User: The target is an ABM domain-containing protein.

Target sequence: MSQSLESKTGTDGPVTVIKRYTVPADEADYFVEVYQENARIMSTQPGFLRSRLHRPLADAPEVRFVHIAEWTSGTALDKATGNPEWHASLQRMFDDPGLHITSEPASYRVVVELRPS

Starting nanobody, numbered sequentially along the chain: QVQLQESGGGLVQPGGSLRLSCAASGFTFSDNYMYWVRQAPEKGLEWVSTIDDDGSSAYYKDSVKGRFTVSRDNAKNTLYLQMNSLKPEDAAQYYCAKSDIYGGIGPLEPNGRAYRGQGTQVTVSS

Predicted structure:
Amino acid sequence: MSQSLESKTGTDGPVTVIKRYTVPADEADYFVEVYQENARIMSTQPGFLRSRLHRPLADAPEVRFVHIAEWTSGTALDKATGNPEWHASLQRMFDDPGLHITSEPASYRVVVELRPS
Amino acid sequence: QVQLQESGGGLVQPGGSLRLSCAASGFTFSDNYMYWVRQAPEKGLEWVSTIDDDGSSAYYKDSVKGRFTVSRDNAKNTLYLQMNSLKPEDAAQYYCAKSDIYGGIGPLEPNGRAYRGQGTQVTVSS
Repeated sequence: MSQSLESKTGTDGPVTVIKRYTVPADEADYFVEVYQENARIMSTQPGFLRSRLHRPLADAPEVRFVHIAEWTSGTALDKATGNPEWHASLQRMFDDPGLHITSEPASYRVVVELRPS
Repeated sequence: QVQLQESGGGLVQPGGSLRLSCAASGFTFSDNYMYWVRQAPEKGLEWVSTIDDDGSSAYYKDSVKGRFTVSRDNAKNTLYLQMNSLKPEDAAQYYCAKSDIYGGIGPLEPNGRAYRGQGTQVTVSS
């Protein structure tokens, strides 16, 4: 069996994934459709909390979407990325001749949080 | 530093077999899901297989299921891919990969922090 959750990363609490997508403007609506299937698959995985895809308010020839997803732990996220249905969906997205996207993923933990007083 | 070294590629005839190895260092191998990905000339990366951290679950792209077997030896920090019944469509540079622990993203993300080795070439002659 793998190591316990406490020893795997030293920070196996909640994780935020931020992924930036750059998409030609004429492909942006189609990208949202394709993205929804990939995101739906992740939404069924243990430890998934929420995700949002953000579109810039300003128009530009390339639309820079921001995906922000929250997971209960890095271990839960790692297990979710092993899902073969998710891999197939991701493969279809990056191999689609109608999409010319790039992505820049990174994971974060919260170090400062403020709420309305 | 994370290091991954693939080996075991070569030239085989259709129907032949190869066993790929990936020696890993610079991280706790037994804490990480590991991946095989491949890239044919002028094509993007293609996911082939995933194995969980203790080797109890393995996953495959449909086109290789039943022909390929991923395995790992955590005592030797080594990942394996047994490839049987090879087809011309399997010819590619094969990479083992891990995601960045803090990146948490699978190995197919083009600009992710996935770590891959230099790869090993599999050629299937016609």

Every structure and every effect on binding here is a computational prediction, not a measurement.

What does Y35M/G112A do to the nanobody?

Reply: It is predicted to leave the stability of the complex about unchanged, so the starting design stays. Binder Y35 in CDR1 hydrogen-bonds to target T81 and rests against H87, while methionine keeps only the H87 contact. Binder position 112 contributes little contact either way. The bond to T81 therefore looks dispensable.

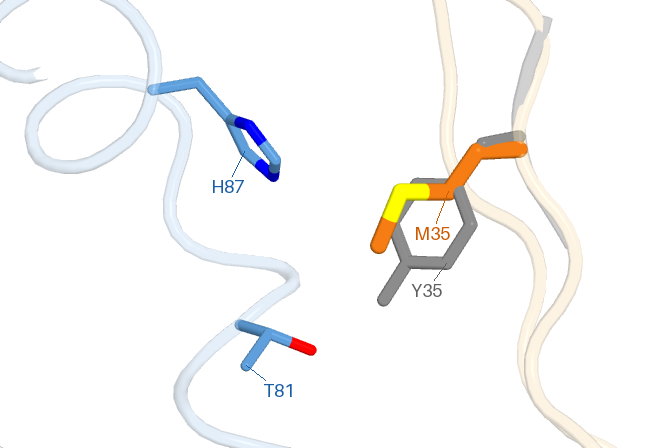
Y35M beside target T81 and H87, with the old side chain gray, the new one orange and target residues blue. The close-ups each come from a single predicted structure, whose polar contacts are dashed; a bond that most other predictions lack is treated as absent in the text.

User: What about Y33D/Y102Q?

Reply: This mutant is predicted to destabilize the complex greatly. Binder Y33 lies against target K79 and G82, while binder Y102 in CDR3 touches target T11 and makes a backbone hydrogen bond to S107. The mutant cannot be placed reliably. Losing aromatic surface is a plausible cause, but the two mutations cannot be separated.

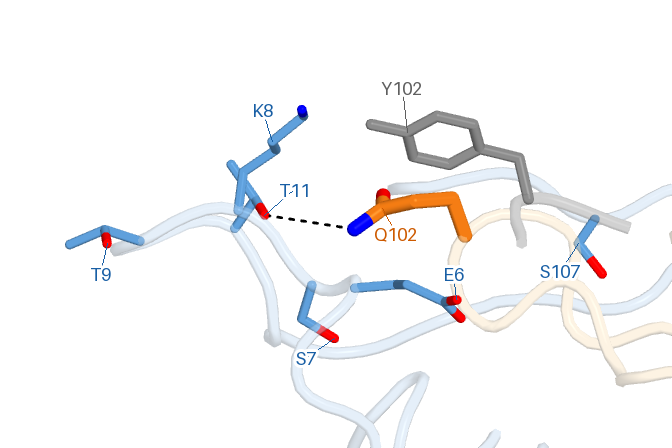
Y102Q with target E6, S7, K8, T9, T11 and S107.

User: How does Y35V/Y59F fare?

Reply: It is predicted to destabilize the complex, and its binding position is uncertain. Valine cannot reproduce the hydrogen bond from binder Y35 to target T81 and may be too short to reach H87. Binder Y59 in CDR2, which touches target P84, also loses its hydroxyl, so either change could matter.

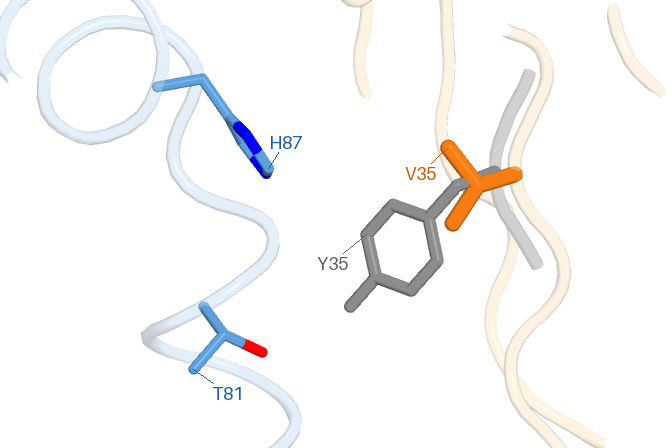
Y35V with target T81 and H87.

User: And D31W/D54W?

Reply: The prediction is a destabilized complex. Binder D31 in CDR1 contacts target K8 and shares a backbone hydrogen bond with it, whereas binder D54 in CDR2 has no consistent partner. No dependable pose emerges for the mutant, though replacing an acid beside a lysine with a bulky ring may be unfavorable.

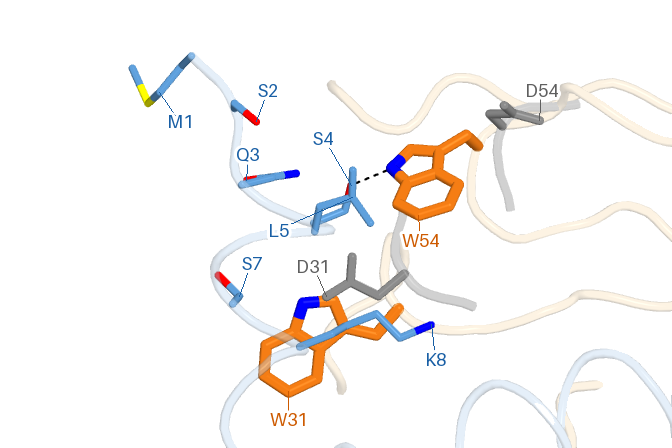
D31W/D54W with the target's N-terminal residues, including S7 and K8.

User: What happens with Y35R/Y59F?

Reply: The pair is predicted to destabilize the complex, leaving the new contacts unclear. Arginine puts a flexible, charged chain where the binder's ring met target T81 and H87. However, Y59F also accompanies Y35V, so that shared change beside target P84 could account for both results.

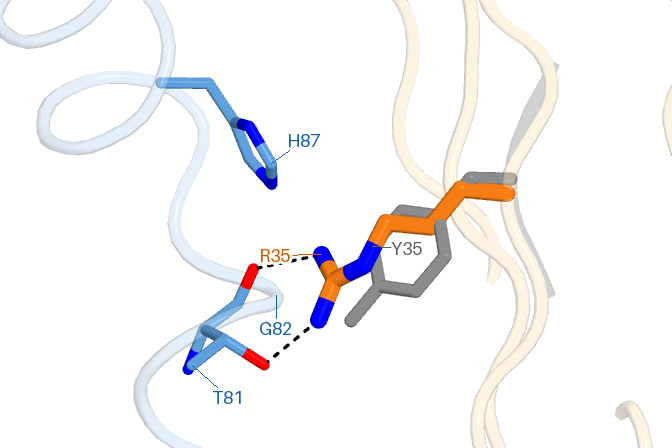
Y35R with target T81, G82 and H87.

User: What about Y35G/L108K?

Reply: Strong destabilization is predicted, with no trustworthy pose. Glycine removes the binder side chain facing target T81 and H87, and lysine adds charge where binder L108 in CDR3 leans on target L90 and Q91. Either could disrupt packing along this helical surface.

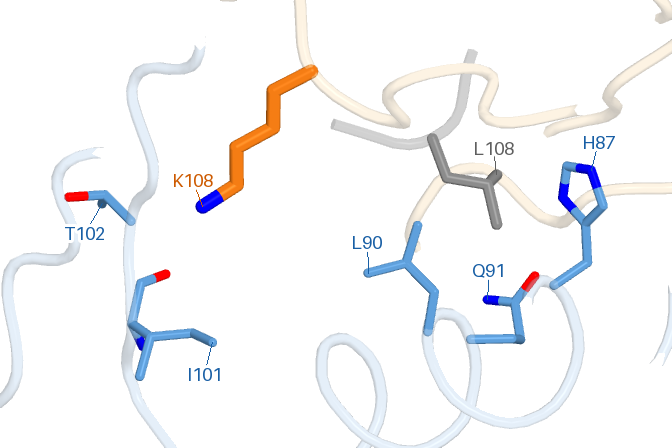
L108K laid onto the earlier design's pose, with target H87, L90, Q91, I101 and T102.

User: What does D100P/I101L do?

Reply: It is predicted to stabilize the complex greatly and becomes the best design so far. Neither original CDR3 residue holds a steady contact, but L101 now nestles against target E6, S7 and K8. Binder T28 gains a backbone hydrogen bond with target E6, and both binder T28 and D31 meet target S7, although some contacts fade, including binder L108 with target L90.

Leucine's shape may suit this target loop better, while P100, without a steady contact here, may restrain CDR3 in a useful conformation. The credit belongs to the pair.

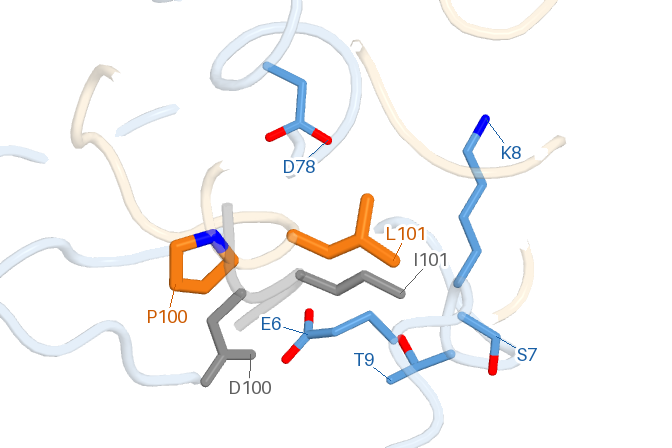
D100P/I101L with target E6, S7, K8, T9 and D78.

User: On that background, what about T28K/G106Y?

Reply: This is predicted to destabilize the complex. Binder K28 only grazes target L5 and E6, losing threonine's backbone bond to E6, and binder N32 loses its bond there too. Binder Y106 reaches target T81, W86 and L90, where glycine made little contact. That added packing apparently fails to offset a looser hold on the N-terminal loop.

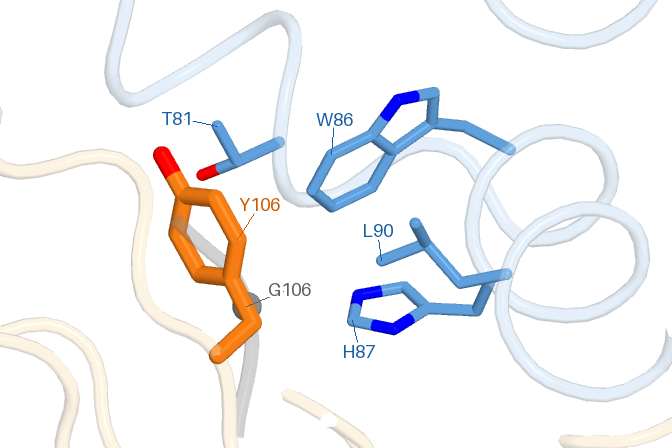
G106Y with target T81, W86, H87 and L90.

User: And L101Y/A114K?

Reply: The mutant is predicted to destabilize the complex. Binder Y101 still covers target E6, S7 and K8 and adds a backbone hydrogen bond to E6, while binder position 114 stays without a steady partner. New backbone bonds form elsewhere, but binder T28 and D31 lose contacts with the target loop. The larger ring may shift that loop, though K114 could also contribute.

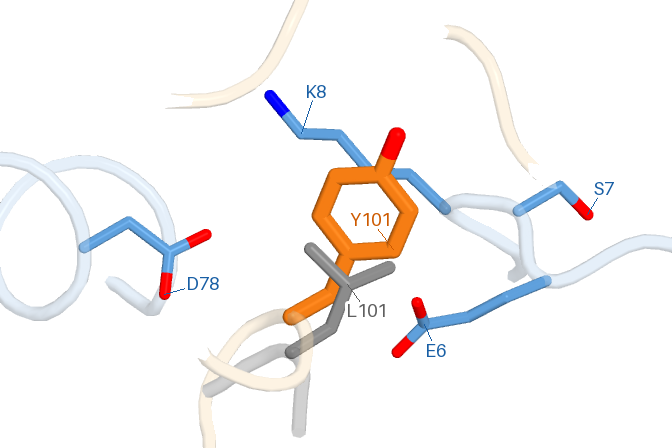
L101Y with target E6, S7, K8 and D78.

User: How does S99V/Y115H fare?

Reply: It is predicted to stabilize the complex and joins D100P/I101L in the best design so far. Binder Y115 only brushes target S4 and E6, whereas the smaller histidine hydrogen-bonds to E6. Binder position 99 has no steady contact before or after, so any effect there is probably indirect.

Elsewhere, binder E109 gains packing against target L90 and binder N111 bonds to target S103, while binder T28 loses its backbone bond to target E6. The histidine bond is a plausible contributor, but it is not tested alone.

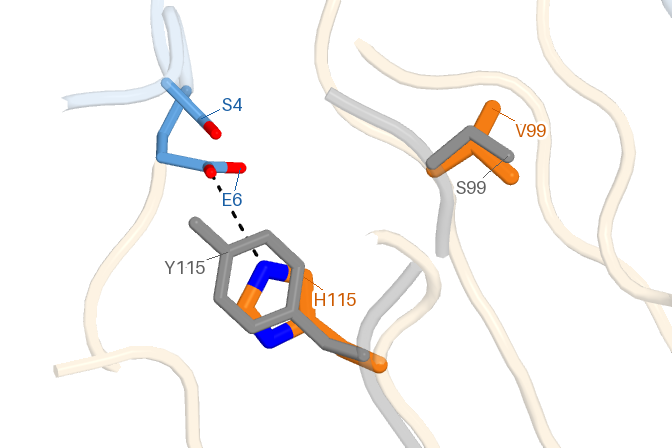
S99V/Y115H with target S4 and E6.

User: From there, what does I105L/E109T do?

Reply: It is predicted to destabilize the complex severely. Binder position 105 touches target P105 with either side chain. Binder E109, however, forms a salt bridge with target K19 and lies against L90 and F94, while threonine merely skims F94 and S103. Binder N111 and R113 lose contacts too. The missing charge pair is the likeliest cause.

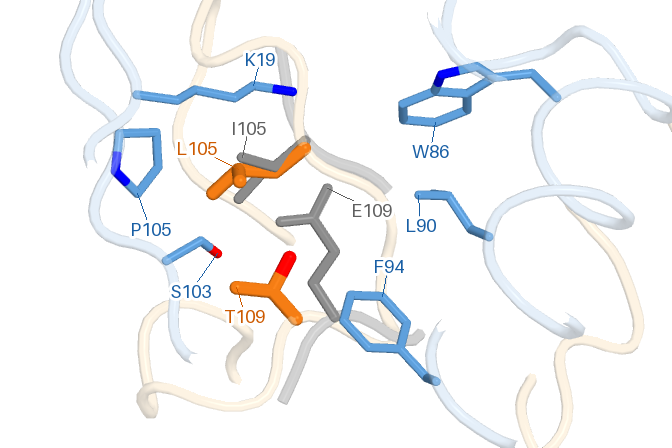
I105L/E109T with target K19, W86, L90, F94, S103 and P105.

User: What about E109W/P110I?

Reply: A large destabilization is predicted. Binder W109 touches target H87 and gives up the K19 salt bridge, while binder I110 retains proline's contact with target F94. Together with I105L/E109T, this suggests that position 109 needs an acid, although both mutants carry a second change.

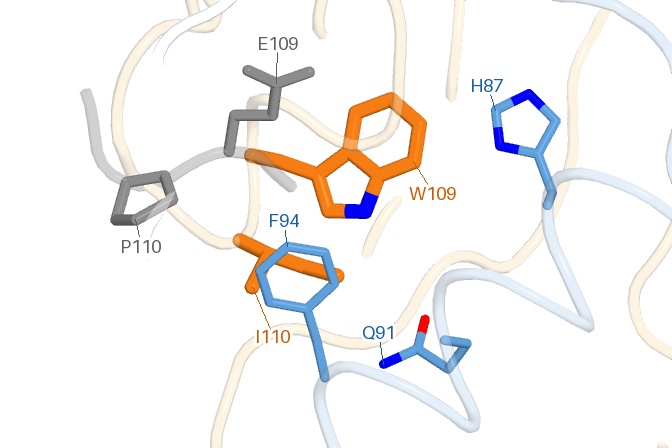
E109W/P110I with target H87, Q91 and F94, the old binder laid onto the new pose.

User: And Y33E/N111H?

Reply: These mutations are predicted to destabilize the complex sharply. Binder Y33 rests on target K79, but glutamate hardly engages it and may be repelled by neighboring D78. Binder H111 loses asparagine's hydrogen bond to target S103 and its contact with P105. Two separate patches suffer, so neither mutation can take all the blame.

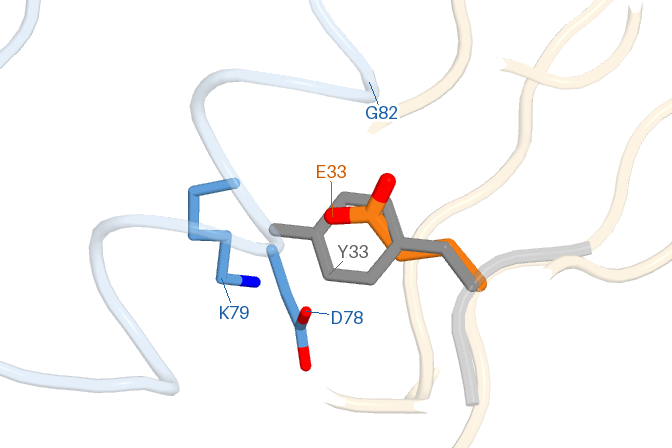
Y33E with target D78, K79 and G82.

User: What happens with L101S/H115Y?

Reply: It is predicted to destabilize the complex. In the best design so far, binder L101 lies along target L5 through K8 and pairs its backbone with L5. Serine makes only glancing contacts, probably because it offers too little nonpolar surface. Restoring binder Y115 also removes the hydrogen bond to target E6, so both changes reduce contact with the same loop.

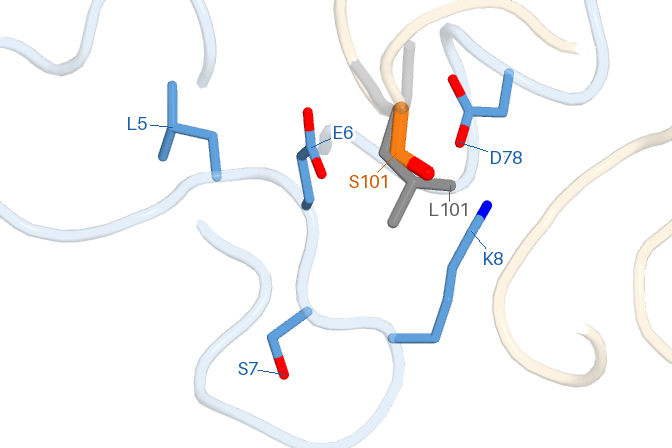
L101S with target L5, E6, S7, K8 and D78.

User: How about D31G/Y33V?

Reply: The complex is predicted to be destabilized. Binder G31 loses aspartate's packing and hydrogen bond with target K8, and binder V33 leaves target K79, only brushing D78. Binder D52 gains a salt bridge to target K79, but that apparently does not make up for trimming both CDR1 side chains.

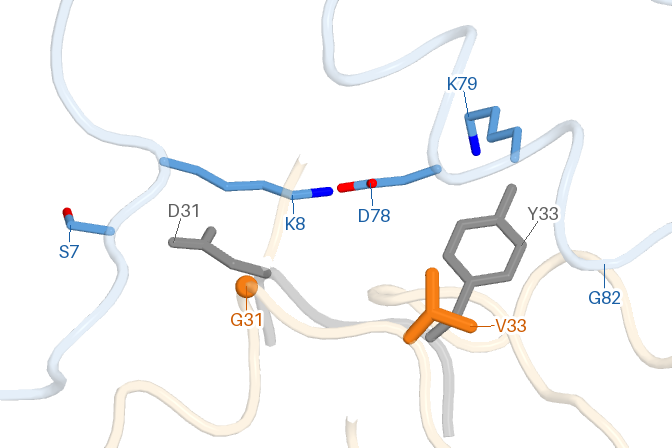
D31G/Y33V with target S7, K8, D78, K79 and G82.

User: What does Y102H/G104D do?

Reply: This mutant is predicted to destabilize the complex. Binder Y102 sits among target L5, K8, V15, G74 and D78. Histidine gains hydrogen bonds to target T11, G74 and D78 but loses the L5, K8 and V15 contacts. Binder D104 keeps glycine's backbone bond to target K19 while pressing against V17. Lost hydrophobic packing, or a charge beside valine, may outweigh the added bonds.

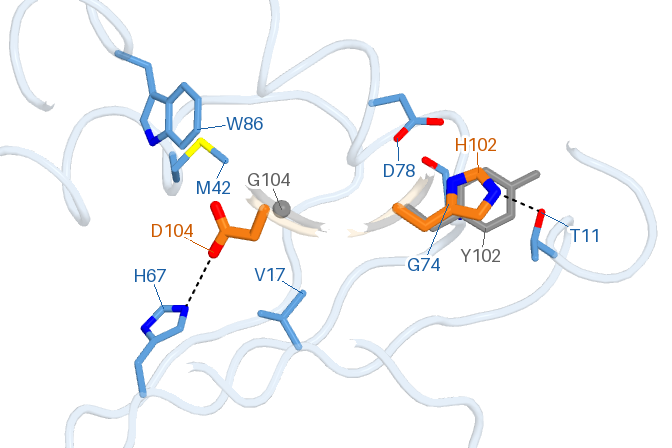
Y102H/G104D with target T11, V17, M42, H67, G74, D78 and W86.

User: And N32D/Y33H?

Reply: Destabilization is predicted. Binder N32 hydrogen-bonds to the backbone of target E6, and aspartate loses that contact, plausibly because it lacks the amide donor and brings a like charge near E6. Binder H33 contacts target D78 in place of K79. The salt bridge from binder D52 to target K79 appears again without rescuing the mutant.

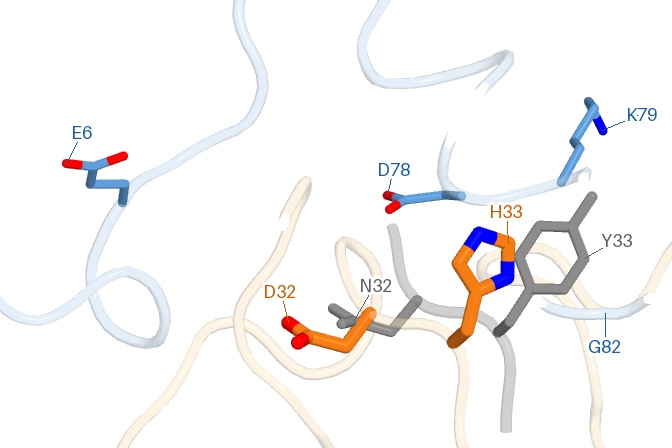
N32D/Y33H with target E6, D78, K79 and G82.

User: What about L101G/G106Y?

Reply: It is predicted to destabilize the complex greatly. Binder G101 loses leucine's hold on target L5 through K8, and binder T28 and D31 lose contacts there as well. Binder Y106 spreads across target W86, H87, L90, Q91 and F94. As with T28K/G106Y, extra helix contact does not seem to compensate for releasing the loop, though the tyrosine's own effect is unknown.

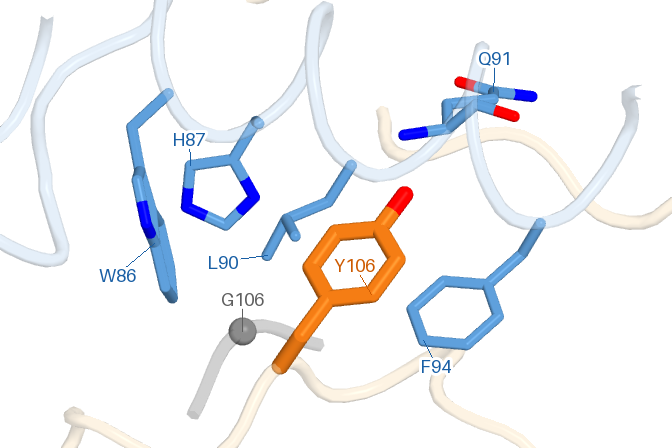
G106Y with target W86, H87, L90, Q91 and F94.

User: Which design comes out best overall, and what does this target want?

Reply: The best carries S99V/D100P/I101L/Y115H. It is predicted to stabilize the complex greatly relative to the start, and its interface is modelled with confidence.

Its sequence: QVQLQESGGGLVQPGGSLRLSCAASGFTFSDNYMYWVRQAPEKGLEWVSTIDDDGSSAYYKDSVKGRFTVSRDNAKNTLYLQMNSLKPEDAAQYYCAKVPLYGGIGPLEPNGRAHRGQGTQVTVSS

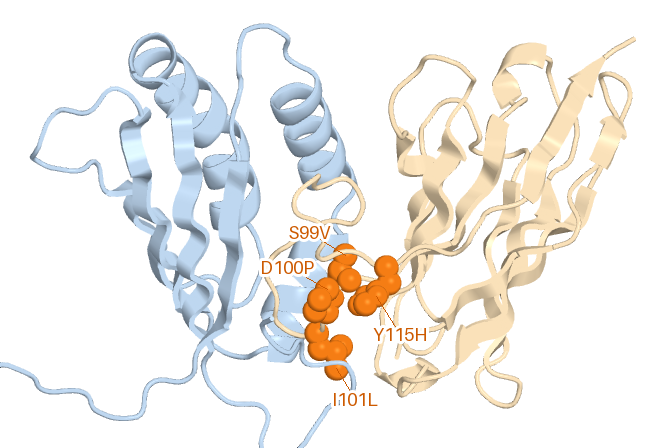
The whole final complex, with the target pale blue, the binder pale orange and the side chains that differ from the start as orange spheres.

The predictions favor a binder that holds the target's N-terminal loop, S4 through K8. Leucine at binder position 101, alongside P100, supplies packing. Binder D31 and N32 supply hydrogen bonds to the loop's backbone, and H115, alongside V99, bonds to target E6. Salt bridges from binder D53 to target K8 and from binder K98 to target E6 complement the loop's charges.

Beyond that loop, they favor an acid at binder 109 facing target K19, tyrosine at binder 33 against target K79, and tyrosine at binder 102 near target V15 and D78. They also favor keeping the small amide of binder N111 by target S103, and tyrosine or methionine at binder 35 against target H87.

They disfavor shrinking binder 101, removing the charge at 109, placing acids at 32, 33 or 104, and adding bulk while giving up loop contacts. Because the mutations come in pairs, each single-position preference remains an inference.